Reading the interface of a nanobody with a DUF6146 family protein

The target, a DUF6146 family protein from Flavobacteriaceae (possibly one domain of it): MKKWHWYLYMIFFGMMGCVAQTKTGADKSATKIENGKVTLSNPDLEYEVIIMDNGFERWFNTNRMPKGHYSIDYLENKNRRWVQQWNAKALQPNSGIDYTIDYNNQTHYGYEVNYMLYHYLLYYQRMNNLKLD

The starting binder, a nanobody: QVQLQESGGGLVQAGGSLRLSCAVSGSILRSGALGWYRQAPGKQREFVASIAKGIIEIYRDSVKGRFTISRDNAKNTVYLQMNSLKPEDTAVYYCNAGPKIPFLSNGSPAYWGQGTQVTVSS

The two are predicted to dock like this:
């Protein structure tokens, strides 16, 4: 058995029986919008992301799709593909993208995180006239 | 062409505060992601916090609410304000400039500072 981060071992071990369904059904992700900040969190992931972009908050409030309009599978697949292109462009000069996003394809970040990341990436494409497809 | 110089580490009692500084030299780092990692003895280096363009901050859960990353563009310096320090925060803290390759032919790897020791006594 390869050495696992003990956090990942806990998730993996506890999910061996009904793994995929329990994992997608036990969504602890959360978002919070407060004072020009959009906070994305998931206790299982040990990270908190804060976006301080007043343009995004305003755009999101006007342009968002309702929660539940997109499935978690759709959002995860779209985000994985868009982040891959984002990171590739971050390596190129004059691409309009100058940092990478740490999105692990084997990690399930939860609905709230994926929903908000999807909209941020859509917003960024619209505001900067670029495509991640 | 990027140099990172960390300072501000030291010995502090639990519950205390420290502010780490990372002076960034070189012409290109205003556009990249800057961050802090830490490594305790016998442990793998772990992410602590990062800031991208001053609008995206990312924190490890174990430090959120206690640590704050910030950037002073006039001084070209990144700070990590560490409050309510715990013995488990004891580590060497490294400043990092994330990958931004300005030109395809001259792509640069990620840059690391030499580290500054933070020791939190109980």
């Amino acid at each position: 058995m390869k050495k696992w981060h003990w956090y990942l071992y806990m998730i993996f071990f506890g999910m061996m029986g009904c793994v995929a369904q329990t994992k997608t059904g036990a969504d602890k992700s959360a978002t919070k919008i407060e004072n020009g900040k959009v906070t994305l969190s998931n206790p299982d992931l040990e990270y908190e992301v804060i976006i301080m972009d007043n343009g995004f908050e305003r755009w999101f409030n006007t342009n968002r799709m309702p929660k539940g309009h997109y499935s978690i599978d759709y959002l995860e697949n779209k985000n994985r593909r868009w982040v891959q292109q984002w990171n590739a462009k971050a390596l190129q000069p004059n691409s309009g993208i100058d940092y990478t996003i740490d999105y692990n394809n084997q990690t399930h970040y939860g609905y709230e995180v994926n929903y908000m990341l999807y909209h941020y990436l859509l917003y960024y494409q619209r505001m900067n006239n670029l495509k991640l497809d | 062409q990027v140099q990172l110089q960390e300072s501000g580490g030291g010995l502090v009692q639990a519950g205390g505060s420290l502010r780490l500084s990372c002076a960034v030299s070189g012409s290109i780092l205003r556009s990249g992601a800057l961050g802090w990692y830490r490594q305790a003895p016998g442990k793998q280096r772990e992410f602590v916090a990062s800031i991208a363009k001053g609008i995206i901050e990312i924190y490890r859960d174990s430090v959120k609410g206690r640590f704050t990353i910030s950037r002073d563009n006039a001084k070209n310096t990144v700070y990590l304000q560490m409050n309510s320090l715990k013995p488990e925060d004891t580590a060497v803290y490294y400043c990092n400039a994330g990958p931004k390759i300005p030109f395809l032919s001259n792509g640069s790897p990620a840059y690391w500072g030499q580290g500054t020791q933070v020791t939190v006594s109980s």

The site centres on two target strands, Y47 to M52 and T100 to Y103, and on neighbouring loop residues such as E46, D98 and Y99. The binder's CDR2 loop runs along the first strand, with I55, E57 and Y59 making backbone hydrogen bonds to target M52, I50 and E48. Binder framework residues R60 and K64 form salt bridges with target E46 and E48. Numbering is sequential along each chain, with no antibody scheme.

Every structure and outcome here is a computed prediction, unverified by measurement. Each trial mutates the running best, which is initially the starting binder.

Trial 1. Binder S31, in CDR1, packs against target D98. Is the variant with S to N at position 31 a weaker or stronger partner for the target? Prediction: Weaker, it appears. The variant finds no reliable placement, so there are no contacts to explain the loss. S31 stays.

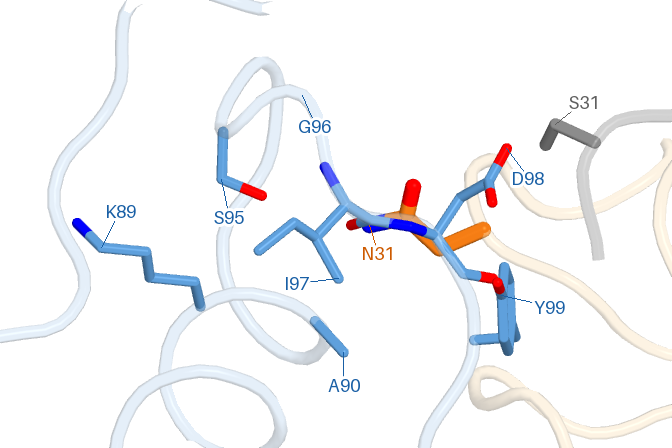
S to N at position 31, overlaid on the earlier pose near target D98 and Y99, with old side chains gray, new ones orange and target residues blue. Dashes in these pictures mark polar contacts in a single prediction; the description keeps to bonds found in a majority of the models.

Trial 2. Binder P102 and F103, in CDR3, have no lasting contact with the target. Would P to L at position 102 and F to L at position 103 be expected to raise or lower binding? Prediction: Neither; binding likely stays about the same. The binder shifts and its L103 meets target Y47, while L102 remains free. The pair is not kept.

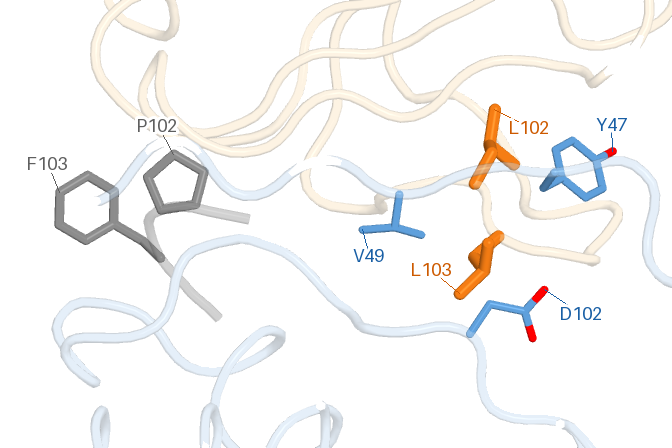
P to L at position 102 and F to L at position 103, in the new pose, with target Y47, V49 and D102.

Trial 3. In CDR2, binder I55 pairs its backbone with target M52, and I56 rests on target Y99. Does I to L at position 55, with I to R at position 56, strengthen, weaken or preserve binding? Prediction: Weakens it, by this estimate. No dependable pose emerges. A charged arginine may suit this nonpolar spot poorly, though either mutation could be responsible. Both are dropped.

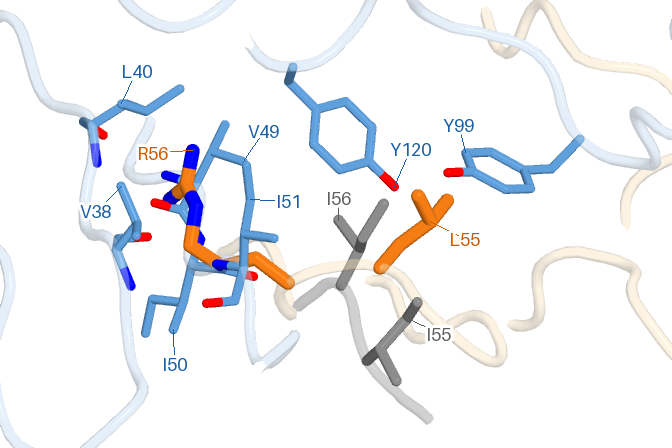
I to L at position 55 and I to R at position 56, overlaid on the earlier pose near target I51 and Y99.

Trial 4. In CDR3, binder P99 grazes target D98, Y99 and T100, and binder K100 grazes target A90, Q92, I97 and D98. Can I order P to R at position 99 and K to T at position 100 without losing binding? Prediction: Yes, binding should improve. The pose shifts. Binder R99 hydrogen-bonds to the backbone of target A90 and pairs its own backbone with target T100, to which binder T100 also bonds. Proline lacks a backbone NH, so replacing it may help CDR3 pair with this strand. Both mutations enter the running best.

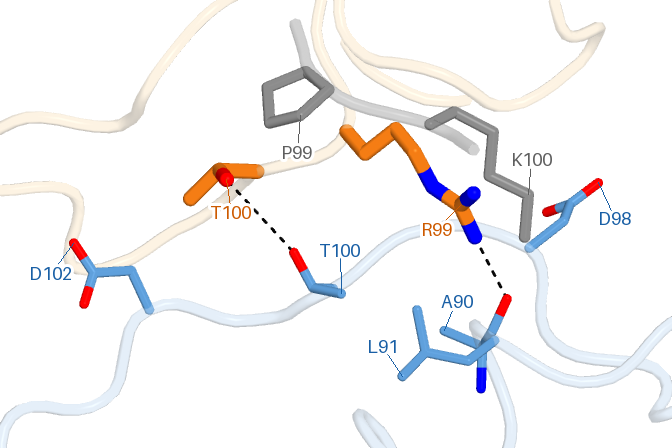
P to R at position 99 and K to T at position 100, in the new pose, with target A90 and T100.

Trial 5. Binder P102 now brushes target D102, and binder L104 brushes target Y47 and D102. Does P to M at position 102, with L to W at position 104, make a weaker or stronger partner? Prediction: Stronger, it appears. Binder W104 packs on target Y109, and binder I56 gains target Y120, while M102 holds no steady contact. The broad tryptophan ring plausibly helps, but it is not tested alone. Both are carried forward.

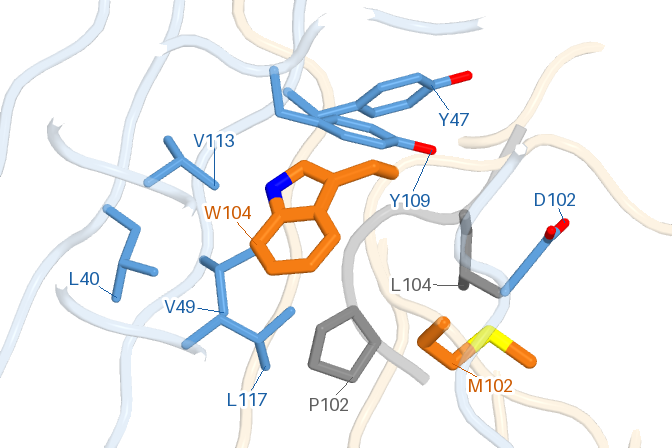
P to M at position 102 and L to W at position 104, with target Y47, D102 and Y109.

Trial 6. Binder E57 pairs its backbone with target I50 and lies against target M52; binder N106, in CDR3, has no regular contact. Would E to Q at position 57 and N to P at position 106 raise or lower predicted binding? Prediction: Lower it, most likely. Q57 keeps the backbone bond but leaves M52, and binder A52 and I56 lose target Y99. CDR3 gains contacts, including P106 on target Y47, but these apparently cannot offset the looser CDR2. Neither is kept.

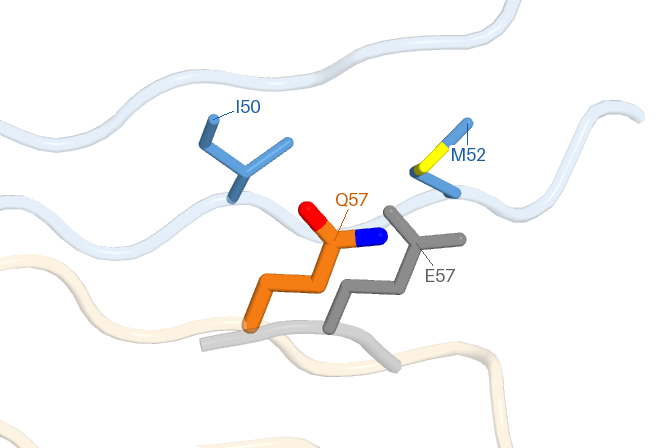
E to Q at position 57, with target I50 and M52.

Trial 7. Binder F103 packs on target V49, and binder S105 just reaches target D102. What is the best estimate for F to L at position 103 with S to L at position 105? Prediction: Binding weakens. L103 only skims target V49 and D102, and L105 finds no steady partner. In this pose, leucine may fill less of the space than the ring does. The running best stands.

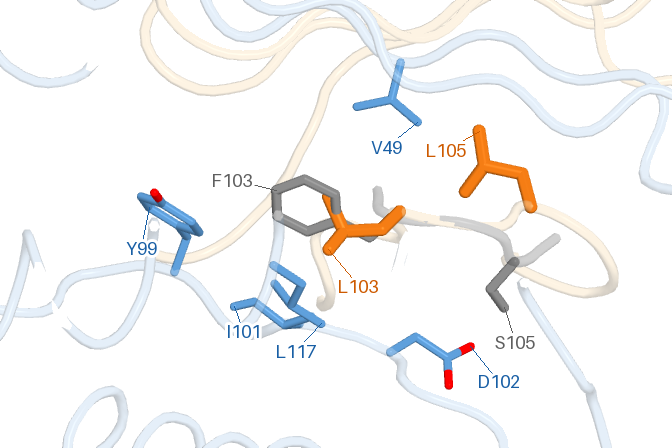
F to L at position 103 and S to L at position 105, with target V49, I101 and D102.

Trial 8. Binder T100 lightly touches target T100, and binder F103 still sits on target V49. Can I order T to N at position 100 and F to Y at position 103 without losing binding? Prediction: No, binding likely drops sharply. The model cannot place the variant with confidence. A hydroxyl may be unwelcome beside nonpolar V49, but the asparagine could equally be the cause. Both are discarded.

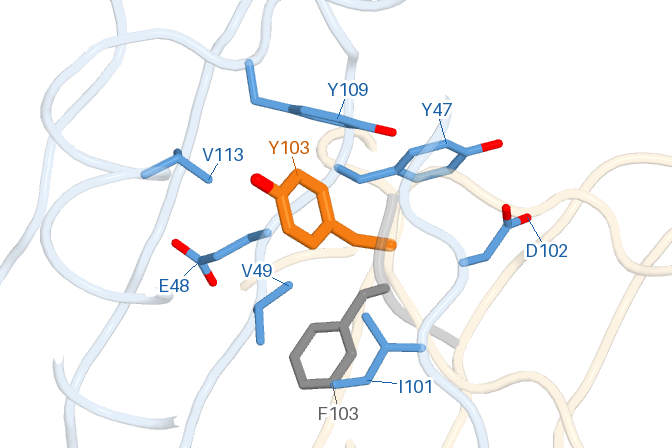
F to Y at position 103, with target Y47, V49 and I101.

Trial 9. Binder I56 packs on target Y99 and Y120, while binder T100 grazes target T100. Is the variant with I to F at position 56 and T to R at position 100 a weaker or stronger partner? Prediction: Weaker, it appears. F56 trades Y99 for target I51, and R100 adds no firm contact. Binder F103 gains target L117, but binder D61 loses its packing on target Y47. The larger ring may disturb how CDR2 sits. Neither is retained.

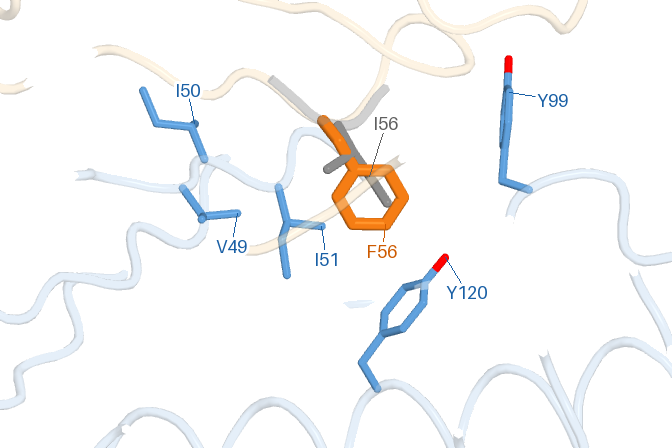
I to F at position 56, with target I51, Y99 and Y120.

Trial 10. Binder S31 brushes target D98, I55 bonds and packs with target M52, I56 lies on target Y99 and Y120, and I58 on target V49. Would S to D at position 31, I to E at 55, I to P at 56 and I to F at 58 raise or lower predicted binding? Prediction: Lower it greatly, most likely. No trustworthy pose remains. Proline could distort the paired strand, and new acids could be repelled by an acidic site, but these effects cannot be separated. All are dropped.

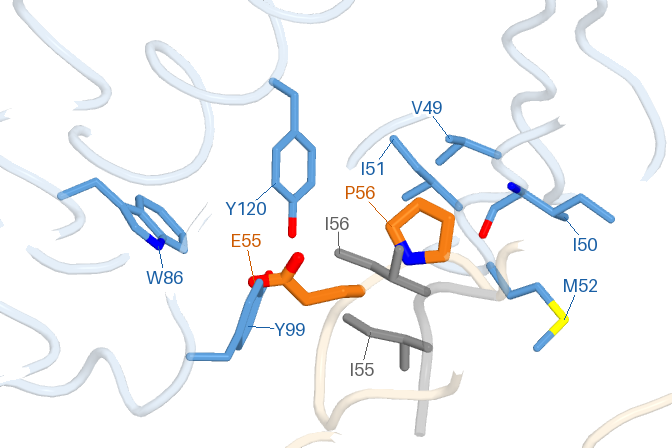
I to E at position 55 and I to P at position 56, overlaid on the earlier pose near target M52, Y99 and Y120.

Trial 11. Binder E57 bonds to the backbone of target I50 and touches target M52. Binder I101, in CDR3, pairs its backbone with target T100 and packs on target I101. Does E to L at position 57, with I to L at position 101, strengthen, weaken or preserve binding? Prediction: Strengthens it, by this estimate. Both backbone bonds survive. L57 covers I50 and M52, L101 packs on target Y99, and binder F103 gains target Y103 and L117. Leucine probably suits the greasy I50 and M52 surface better than a charge does, though the credit is shared. Both join the running best.

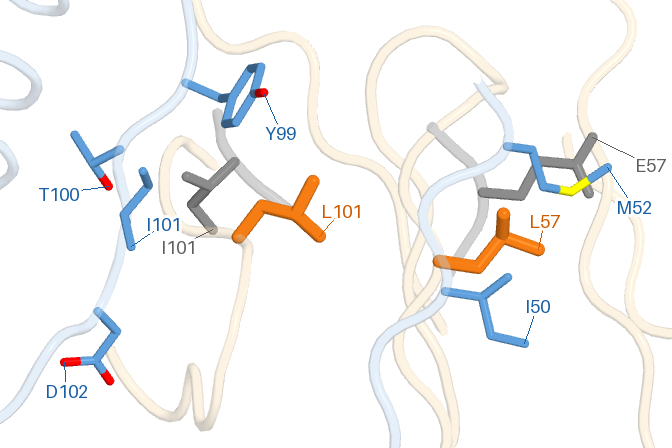
E to L at position 57 and I to L at position 101, with target I50, M52, Y99 and I101.

Trial 12. Binder A33, in CDR1, makes no consistent contact. Can I order A to V at position 33 without losing binding? Prediction: Yes, binding should improve. V33 reaches target Y99, and its added nonpolar surface likely explains the gain. This comes despite binder G32 losing a backbone bond to target D98, I56 leaving target Y99 and F103 leaving target Y103. V33 is carried forward.

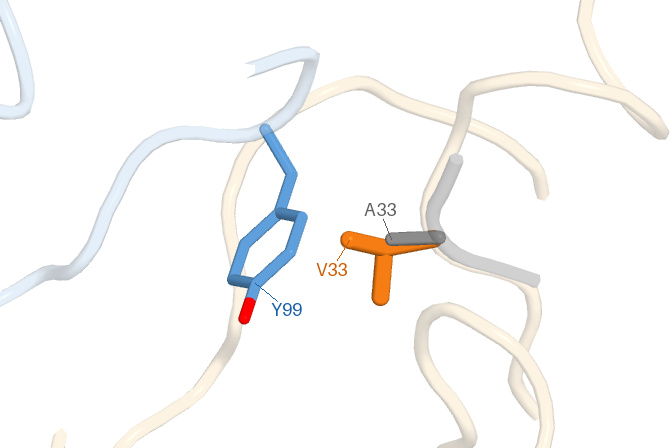
A to V at position 33, with target Y99.

Trial 13. Binder I55 and L57 both pack on target M52, and pair their backbones with target M52 and I50 respectively. Does I to V at position 55, with L to W at position 57, make a weaker or stronger partner? Prediction: Much weaker, it appears. The backbone bonds persist and W57 covers I50 and M52, but V55 no longer packs on M52 and binder A52 loses target Y99. A shorter side chain beside a bulkier one may seat CDR2 poorly. Neither is kept.

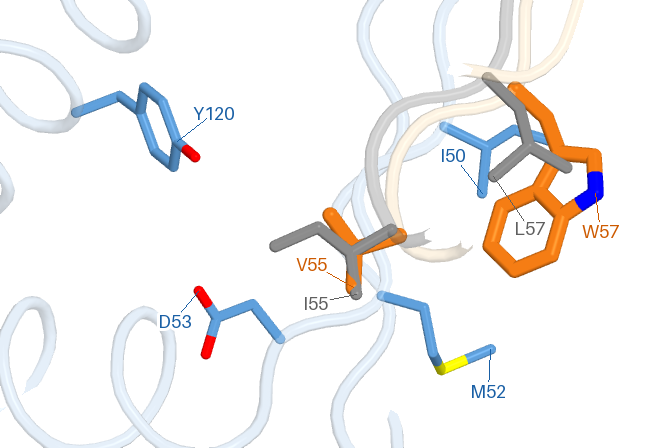
I to V at position 55 and L to W at position 57, with target I50 and M52.

Trial 14. Binder L57 keeps its backbone bond to target I50 and its packing on target M52. Would L to V at position 57, alone, be expected to raise or lower binding? Prediction: Lower it, most likely. V57 makes the same contacts, so they do not explain the drop. The shorter valine may simply cover M52 less well. L57 stays.

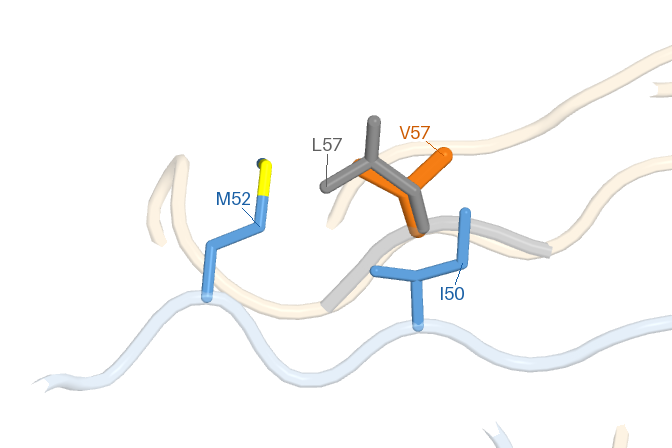
L to V at position 57, with target I50 and M52.

Trial 15. In CDR3, binder F103 packs on target V49 and I101, and G107 has no lasting contact. What is the best estimate for F to M at position 103 with G to M at position 107? Prediction: Binding is roughly preserved. The pose shifts, M103 only grazes target D102, and M107 remains free. The contacts do not reveal why the lost packing costs so little. The running best is unchanged.

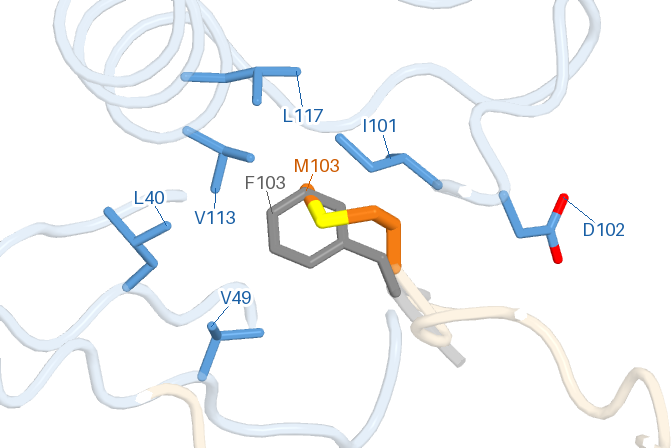
F to M at position 103, with target V49, I101 and D102.

Trial 16. Binder G32, in CDR1, grazes target D98, and M102 has no steady partner. Binder F103 lies on target V49 and I101, and S105 brushes target Y47 and D102. Can I order G to N at position 32, M to L at 102, F to L at 103 and S to L at 105 without losing binding? Prediction: Yes, binding should improve. In a shifted pose, N32 hydrogen-bonds to the side chain and backbone of target D98. Binder L102 and W104 pack on target D102, with W104 also bonding to it, and L105 covers target Y47. L103 packs on target I101 and Y109, and its backbone bonds to target Y47, D102 and Y109. The leucines at 103 and 105 fared worse in trial 7, so their value seems to depend on the surrounding sequence and pose. All four are kept.

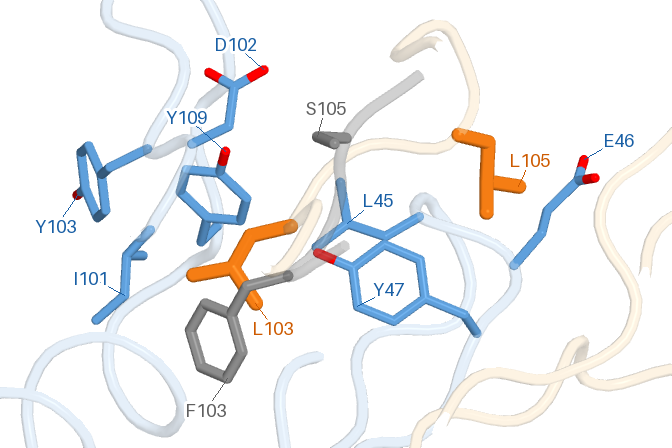
F to L at position 103 and S to L at position 105, with target Y47, I101, D102 and Y109.

Trial 17. Binder R99 bonds to the backbone of target A90 and to target T100. Binder G54, in CDR2, and N106 and G107, in CDR3, have no regular contacts. Does G to D at position 54, with R to V at 99, N to E at 106 and G to I at 107, make a weaker or stronger partner? Prediction: Weaker, it appears. V99 keeps the T100 bonds but loses A90, while D54 and I107 gain nothing. E106 brings a negative charge near target D102, binder W104 loses that residue, and binder L101 leaves target I101. Repulsion and the missing arginine bond may both contribute. None is kept.

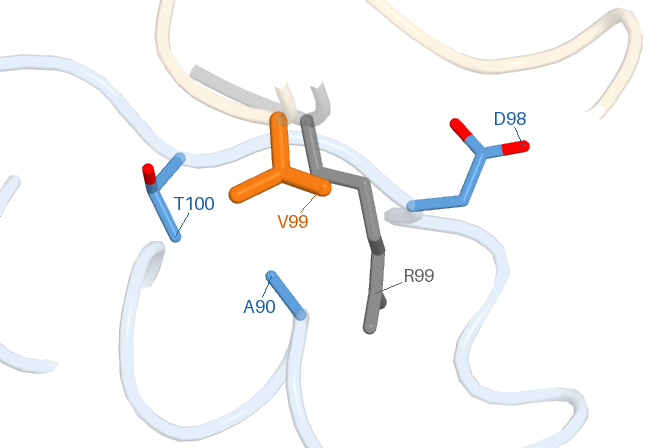
R to V at position 99, with target A90, D98 and T100.

The overall best comes from trial 16 and is predicted to bind far better than the start, with a confidently modelled interface: QVQLQESGGGLVQAGGSLRLSCAVSGSILRSNVLGWYRQAPGKQREFVASIAKGIILIYRDSVKGRFTISRDNAKNTVYLQMNSLKPEDTAVYYCNAGRTLLLWLNGSPAYWGQGTQVTVSS

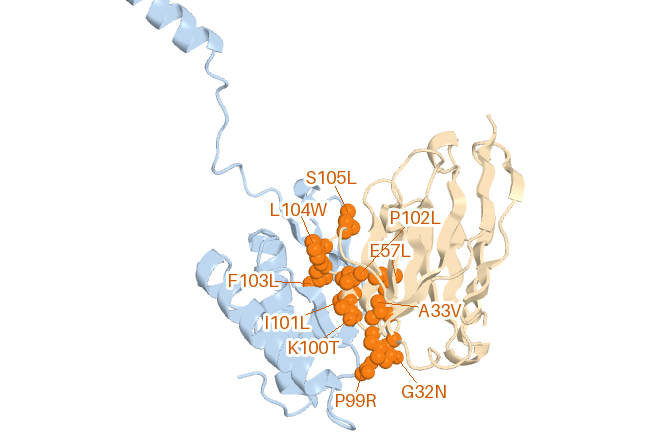
The final complex, with the target pale blue, the binder pale orange and side chains that differ from the start as orange spheres.

The predictions favor a binder that pairs backbone with both target strands: positions 55, 57, 59 and 61 along target E46 to M52, and positions 99, 101 and 103 along target T100 to D102. In CDR2 they favor retaining isoleucine at 55, 56 and 58, with leucine at 57 over target M52. Target Y99 suits nonpolar neighbours, and valine at binder position 33 is the one gain traced to a single mutation. The acidic residues are met by basic or polar partners: binder R60 for target E46, K64 for E48, and K53 and N32 for D98.

In CDR3, the predictions favor R99 reaching target A90, a small polar T100, and leucines at 101, 102, 103 and 105 around W104, covering target Y47, I101, D102 and Y109. These arrive in groups, so their individual worth is uncertain. Single mutations argue against asparagine at 31 and valine at 57. Combined mutations suggest, less firmly, avoiding charge, proline or bulky rings at 55 to 58, tyrosine at 103, and an acid near target D102.